# Fitting a nanobody to an acidic helical surface

How does a protein grip a surface where oily side chains lie right beside carboxylates? Burying hydrocarbon is favorable, but taking water away from a charge is costly unless a polar partner replaces it. We meet this problem on the helices and loops of our target, a putative addiction module antidote protein from Gammaproteobacteria.

Here is the target: MARNVRATHNEHLRDPEIAAEYLSEALQDGEAAVILMALRNIAEAQEDGISGLAQRSELGRESMYKMLSAAGNPKLSSFTKVIRGLGLKLKVESDFEHRPAI

And here is our starting nanobody: EVQLLESGGGEVQPGGSLRLSCAASGFTISDEMMSWYRQAPGKQREWVSTIFRMGFTFYAESVKGRFTISRDNAKNTLYLQMSSLRAEDTAVYYCAKTLRLPGDTSRSSGSPKYWGQGTLVTVKP

Here is the predicted structure of the unmutated complex.
Amino acid sequence: MARNVRATHNEHLRDPEIAAEYLSEALQDGEAAVILMALRNIAEAQEDGISGLAQRSELGRESMYKMLSAAGNPKLSSFTKVIRGLGLKLKVESDFEHRPAI
Amino acid sequence: EVQLLESGGGEVQPGGSLRLSCAASGFTISDEMMSWYRQAPGKQREWVSTIFRMGFTFYAESVKGRFTISRDNAKNTLYLQMSSLRAEDTAVYYCAKTLRLPGDTSRSSGSPKYWGQGTLVTVKP
């Protein structure tokens, strides 16, 4: 149905703009499992792998693998370090759905 | 109005296959993050699979490699292809539209989502 098209997007997860859009969609769902899986997919796409990302994020390699596991529950500080290591920023915006009709 | 209608459930032997359908109306499914959940008797609803607007797919560990989420945009229909079914897959399956919320109840275990009526899948022991 569309599996082959998804493979093309996976090749682009090293692109920070694509990774940002992808992770942003994951965060909108609110499911921790989806967020962690999305982050793992980005990490696995990195040219230097998960170990290189751990180094850039100033996290232990073991801690990174554990955080990205299916049962992971990262501390907020660890999450923000990974975001920085990926070259991304977190930004909170208002959601216009609660605003009067424009 | 938003409506979701699941179908395709039934009884199946272990190792069997079923394809669930979720016909959507009132919105375009390709514009939304869509998910499947299931609820076994006496248990909380659990997440099964999600498809992003971008088309990426995600699966719970318990179903990875056995279930496939997909959609047909022309029919505005979401699918869950289930194979290698096991007794523990017995549940009512619900498709769900994630409601994007400005700040509120979306973080509870029953995130405010539009749900269908469900379709029962029974895998015989």

All the structures and binding effects we discuss are computed, and none is measured.

At the start, the binder's CDR2 loop gathers around target Tyr22 and Glu25. Framework Trp47 rests on target Ala33, Val34 and Met37, while framework Tyr37 hydrogen-bonds to target Glu31. Each candidate makes its replacements in the best design so far.

## 1. Met33Ile and Arg100Ile

We begin with Met33Ile in CDR1 and Arg100Ile in CDR3, and predicted binding is far weaker. Met33 lay against target Glu25 and Asp29, while Arg100 grazed target Gln28, Asp95 and Glu97. The candidate has no reliable placement, and we cannot divide the blame from this pair alone. We keep the starting design.

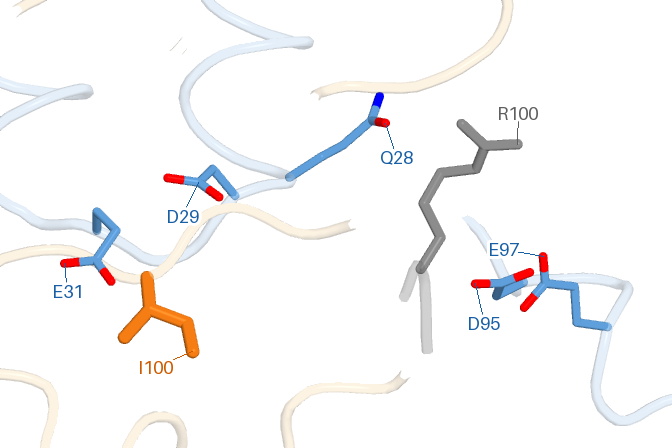
Arg100Ile is overlaid on the earlier pose, with the old side chain gray, the new one orange, and target residues including Gln28, Asp95 and Glu97 blue. Each close-up shows one of several predicted models, with close polar atoms joined by dashes; a bond that most other predictions lack is treated as absent in the text.

## 2. Met33Arg

With Met33Arg alone, predicted affinity falls sharply. You might expect target Glu25 and Asp29 to welcome a positive charge, yet no convincing complex forms. Perhaps methionine's packing matters more here than charge pairing, so it stays.

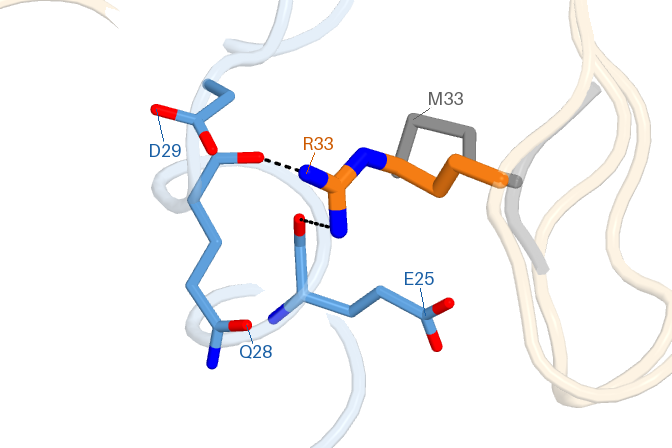
Met33Arg is shown beside target Glu25, Gln28 and Asp29.

## 3. Gly55Tyr

Gly55Tyr, in CDR2, is strongly disfavored by the calculation. Glycine had no lasting target contact to lose, but with tyrosine the binding mode becomes uncertain. The loop may need glycine's small size or backbone freedom, and we retain it.

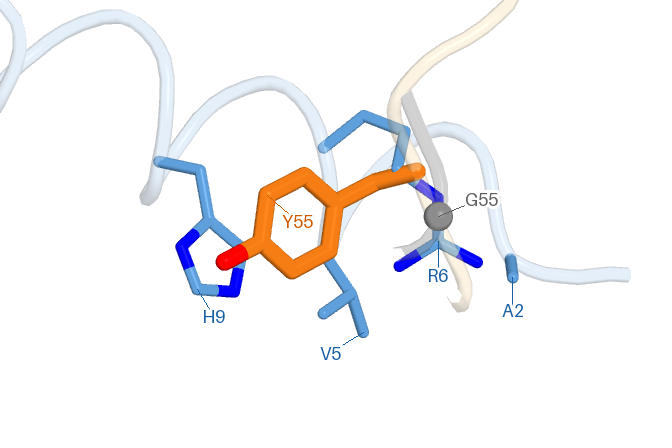
Gly55Tyr is laid onto the earlier pose near target Ala2, Val5, Arg6 and His9.

## 4. Arg100Leu

Arg100Leu is predicted to diminish binding, so we set it aside. Arginine only brushed target Gln28, Asp95 and Glu97, and leucine gives no dependable pose. A positive charge plausibly suits this acidic neighborhood better than either leucine or isoleucine.

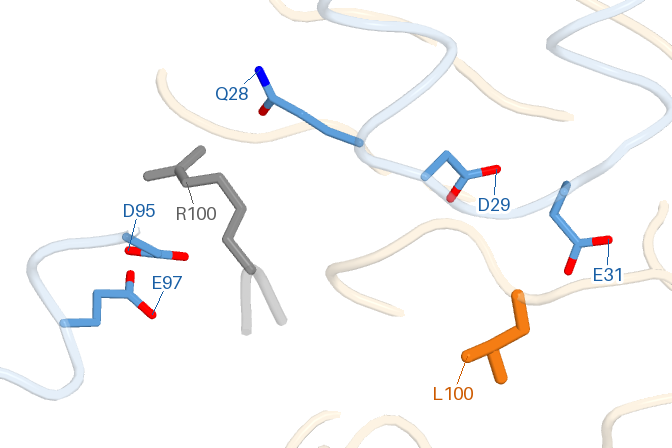
Arg100Leu is superimposed on the earlier pose beside target Gln28, Asp95 and Glu97.

## 5. Arg53Val and Leu101His

The candidate with Arg53Val in CDR2 and Leu101His in CDR3 is predicted to bind more weakly. Arg53 held target Glu25 through packing, a backbone hydrogen bond and a salt bridge, whereas Leu101 had no regular partner. We have no trustworthy new structure, but valine cannot make that salt bridge, which may contribute. Neither replacement is kept.

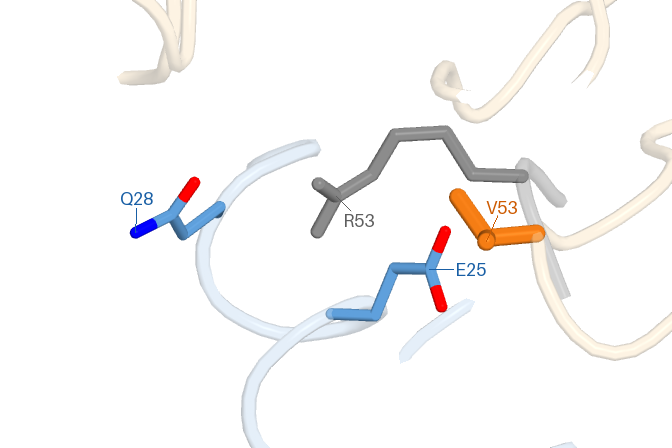
Arg53Val appears with target Glu25 and Gln28.

## 6. Met33Ile and Lys113Tyr

Now pair Met33Ile with Lys113Tyr in CDR3, and predicted affinity rises. Ile33 keeps the packing on target Glu25 and Asp29 and adds Gln28, while binder Met54 gains packing on Glu25. Position 113 has no stable contact before or after.

The contacts point toward isoleucine, though the pair does not isolate it. They also make Arg100Ile the likelier problem in our first candidate. Both new replacements enter the best design so far.

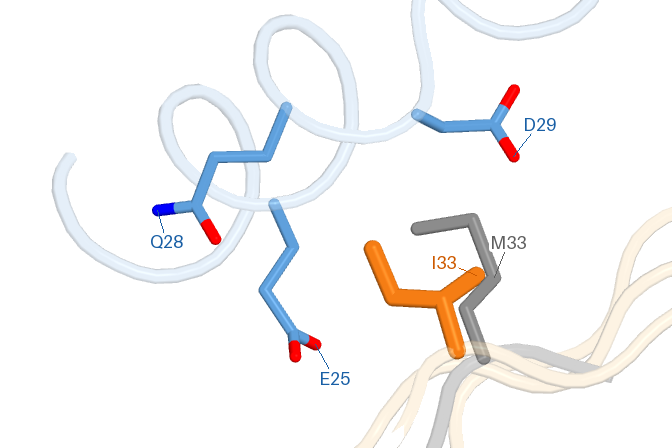
Met33Ile is drawn against target Glu25, Gln28 and Asp29.

## 7. Phe52Tyr and Arg107His

Together, Phe52Tyr in CDR2 and Arg107His in CDR3 are predicted to diminish binding greatly. Phe52 sat among target Tyr22, Glu25, Ala26 and Val34, while Arg107 had no consistent contact. The new complex is unresolved, so we can only suspect that the added hydroxyl is crowded or lacks a partner. We keep neither.

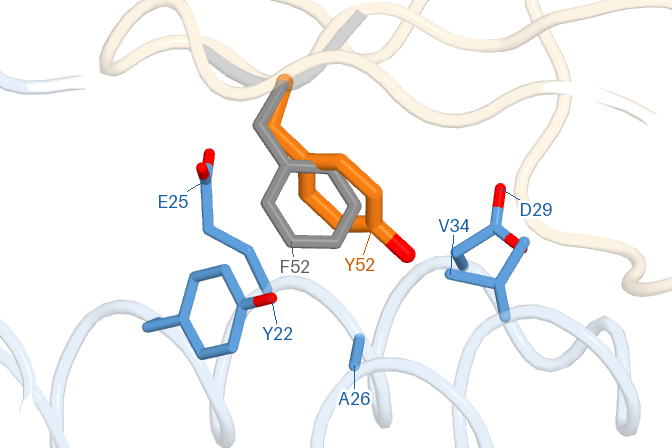
Phe52Tyr is placed on the earlier pose among target Tyr22, Glu25, Ala26 and Val34.

## 8. Met54Tyr

Predicted binding is much weaker with Met54Tyr in CDR2. Methionine fitted against target Glu21, Tyr22 and Glu25, with a backbone hydrogen bond to Glu25. Tyrosine yields no credible arrangement, perhaps because a rigid ring cannot follow the surface as a flexible chain does. Methionine stays.

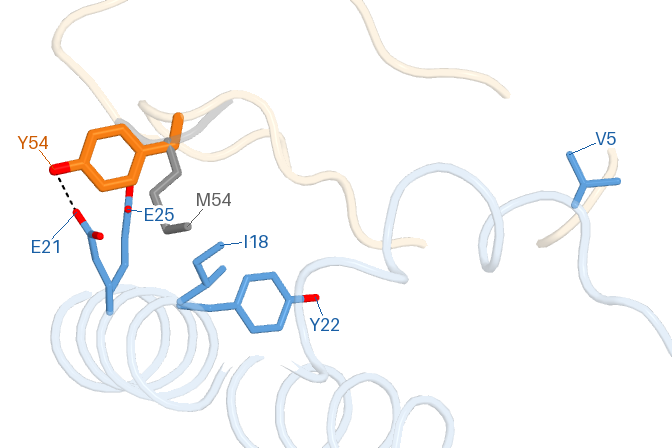
Met54Tyr is shown with target Ile18, Glu21, Tyr22 and Glu25.

## 9. Phe52Gly and Leu99Pro

When Phe52Gly comes with Leu99Pro in CDR3, predicted affinity falls steeply, and no clear pose emerges. Glycine removes the side chain that met target Tyr22, Glu25, Ala26 and Val34. Leu99 only skimmed target His98, but proline could distort the loop. Either might be responsible, and we drop both.

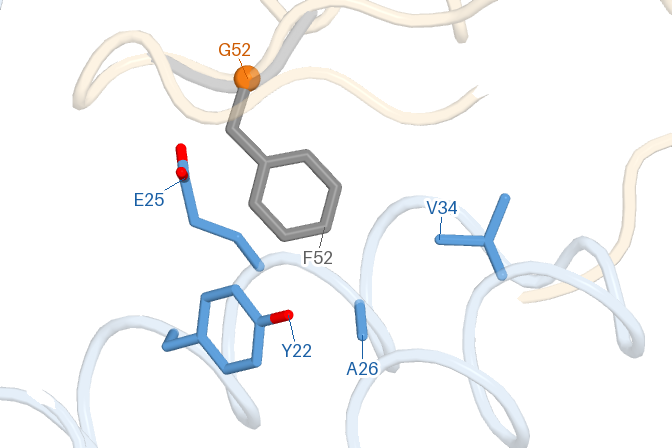
Phe52Gly is overlaid on the earlier pose with target Tyr22, Glu25, Ala26 and Val34.

## 10. Met54Arg

The calculation heavily disfavors Met54Arg. Methionine's contacts with target Glu21, Tyr22 and Glu25 give way to an uncertain placement, so we keep it. As at binder position 33, nearby acids seem insufficient to pay for putting a bulky charge into a packing position.

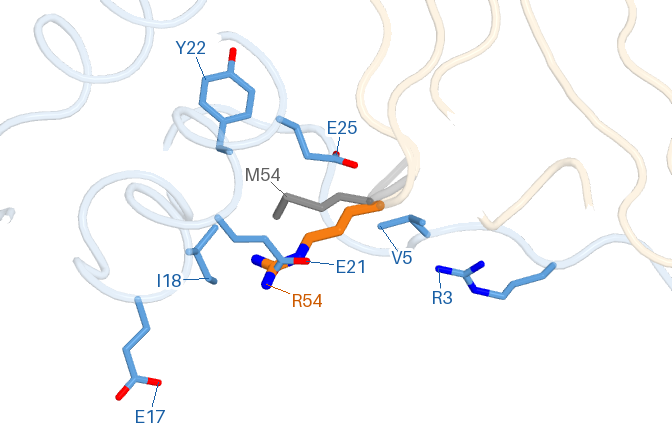
Met54Arg is laid onto the earlier pose near target Glu21, Tyr22 and Glu25.

## 11. Phe56Ile

With Phe56Ile in CDR2, the nanobody is predicted to bind far more weakly. Phenylalanine leaned on target Tyr22, and the isoleucine candidate cannot be positioned reliably. A short, branched chain may be a poor substitute for a flat ring, so Phe56 remains.

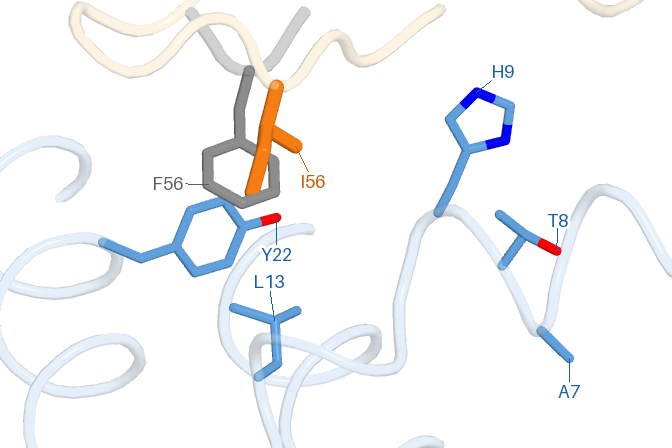
Phe56Ile appears beside target Thr8, His9, Leu13 and Tyr22.

## 12. Phe52Leu

Phe52Leu is predicted to boost binding. Leucine keeps target Tyr22 and Glu25 but gives up Ala26 and Val34, and the pose shifts. Lost contacts hardly explain a gain, but a smaller hydrophobic group may let the whole interface settle. That would fit the tyrosine and glycine candidates, one offering too much bulk and the other none. This becomes the best design so far.

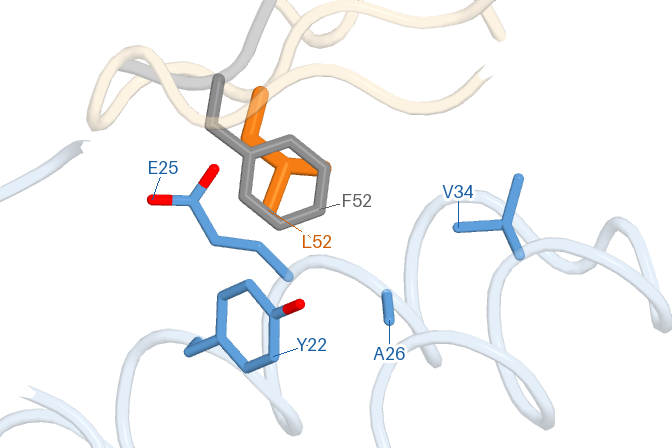
Phe52Leu is drawn among target Tyr22, Glu25, Ala26 and Val34.

## 13. Leu101Gly

Predicted binding is stronger with Leu101Gly in CDR3. Leucine lightly touched target His98, and glycine makes similarly faint contact with both His98 and Asp95. These contacts explain little, although a more flexible backbone may approach the target's loop more easily. We carry Gly101 forward.

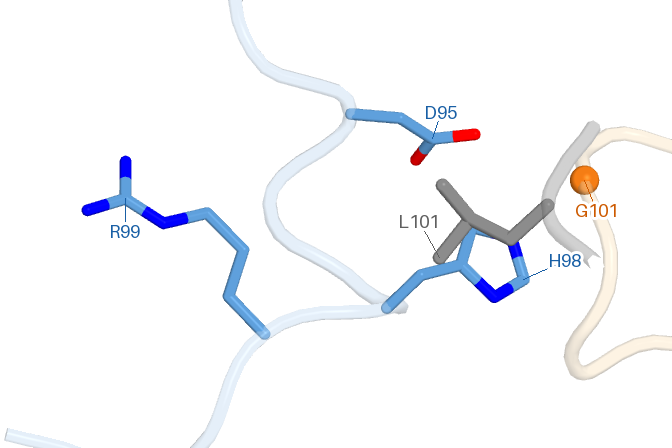
Leu101Gly is shown near target Asp95, His98 and Arg99.

## 14. Met54Arg and Thr98His

Combine Met54Arg with Thr98His in CDR3, and predicted affinity falls a long way. Met54 lay across target Glu21, Tyr22 and Glu25, while Thr98 just reached target Gln28 and Asp29. There is no secure new pose to inspect. Arginine's earlier result alone makes it our main suspect, without clearing histidine, and neither is retained.

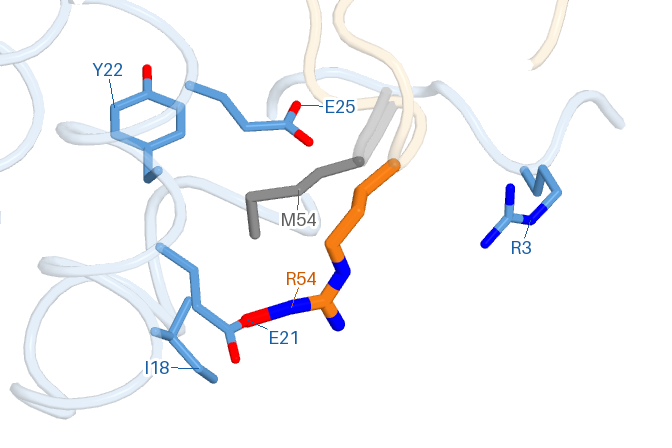
Met54Arg appears with target Ile18, Glu21, Tyr22 and Glu25.

## 15. Phe56Gln

Phe56Gln makes predicted binding much weaker. The ring touched target Leu13 and Tyr22, whereas glutamine keeps only Tyr22. Binder Thr50 gains packing on target Val34, apparently too little to compensate. A polar amide probably covers this hydrophobic patch poorly, and we keep phenylalanine.

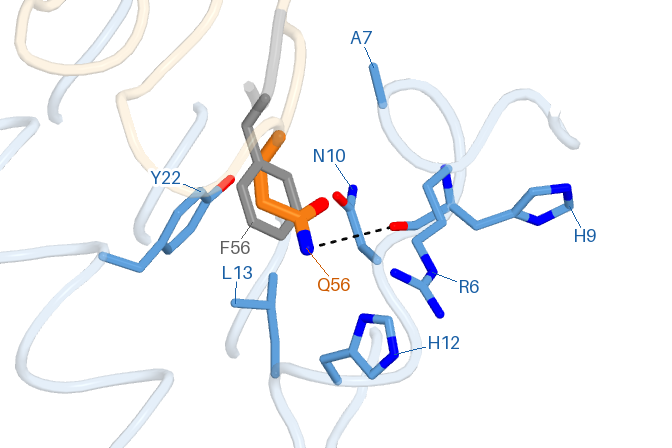
Phe56Gln is drawn beside target His9, Leu13 and Tyr22.

## 16. Gly103Ala

Gly103Ala, in CDR3, leaves predicted affinity essentially unchanged. Neither residue makes a persistent target contact, so the extra methyl group seems to have little to gain or disturb. The best design so far keeps its glycine.

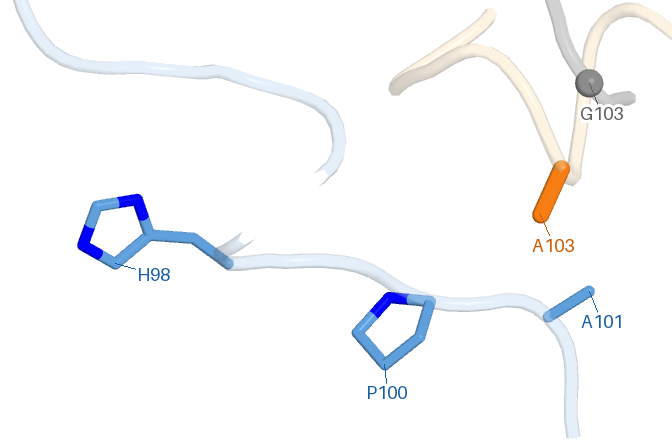
Gly103Ala is shown with target His98, Pro100 and Ala101.

## 17. Thr98Leu and Tyr113Lys

The CDR3 pair Thr98Leu and Tyr113Lys is favored by the calculation. Where threonine grazed target Gln28 and Asp29, leucine packs against Gln28. Tyr113 had by now acquired a hydrogen bond to target Asp29, and the restored lysine bonds to that residue's backbone.

Notice that the changes spread. Binder Gly101 gains a backbone-to-backbone hydrogen bond with target Asp95. Target Glu31 gains packing from binder Tyr37 and a hydrogen bond from the backbone of binder Gly110, while binder Ile33 loses target Gln28. CDR3 may be seating itself better, though we cannot credit either replacement alone. Both go forward.

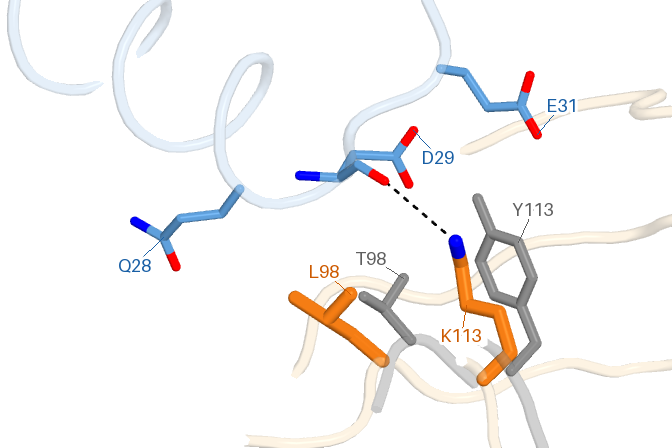
Thr98Leu and Tyr113Lys appear with target Gln28, Asp29 and Glu31.

## 18. Phe56Leu

With Phe56Leu, predicted affinity falls. Phenylalanine spanned target Thr8, Leu13 and Tyr22, but leucine reaches only Tyr22, although binder Thr50 gains a hydrogen bond to target Asp29. Taken with isoleucine and glutamine, this suggests that the ring's shape and reach matter as well as its oiliness. Phe56 stays.

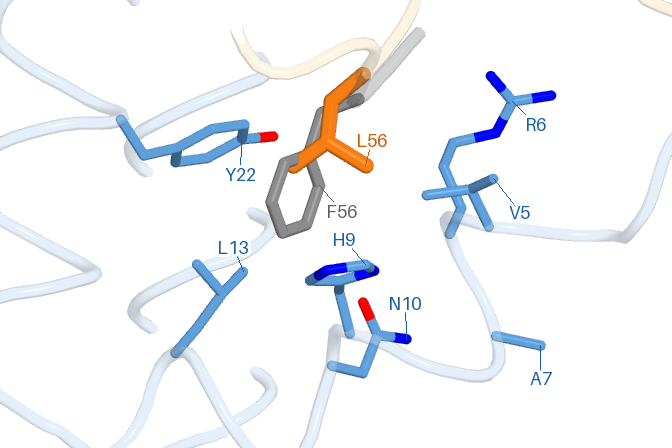
Phe56Leu is shown near target His9, Leu13 and Tyr22.

## What this target wants from a binder

Our overall best is candidate 17, which differs from the start by Met33Ile, Phe52Leu, Thr98Leu and Leu101Gly. It is predicted to bind far more tightly than the start, and its interface is modelled with confidence.

Here is its sequence: EVQLLESGGGEVQPGGSLRLSCAASGFTISDEIMSWYRQAPGKQREWVSTILRMGFTFYAESVKGRFTISRDNAKNTLYLQMSSLRAEDTAVYYCAKLLRGPGDTSRSSGSPKYWGQGTLVTVKP

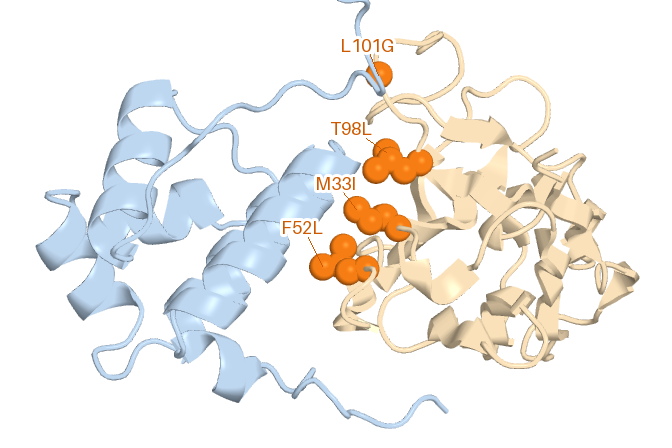
The whole final complex shows the target in pale blue and the binder in pale orange, with side chains that differ from the start as orange spheres.

The predictions favor a hydrophobic center with carefully matched shapes. Around target Tyr22, that means a medium-sized Leu52, a flexible Met54 and an aromatic Phe56 on the binder. The rings of binder Trp47 and Phe58, which we never varied, cover target Val34 and Met37. Aliphatic side chains also suit some polar neighbors, with binder Ile33 against target Glu25 and Asp29, and binder Leu98 against target Gln28.

Around that center, the models favor polar partners. Binder Arg53 hydrogen-bonds to target Glu25 and Gln28, and binder Tyr37, Ser109 and Gly110 to target Glu31. Binder Ser111 and Lys113 engage the backbone of target Asp29. Along the target's loop, binder Arg100, Gly101 and Pro102 meet Glu97, Asp95 and Phe96, respectively.

The predictions argue against bulk at binder position 55, tyrosine at 54, losing the ring at 56 and trading Arg100 for hydrocarbon. Less directly, paired replacements caution against valine at 53 and tyrosine or glycine at 52. And however acidic the surroundings look, they disfavor arginine at 33 and 54, where the preferred side chain is uncharged and shaped to pack.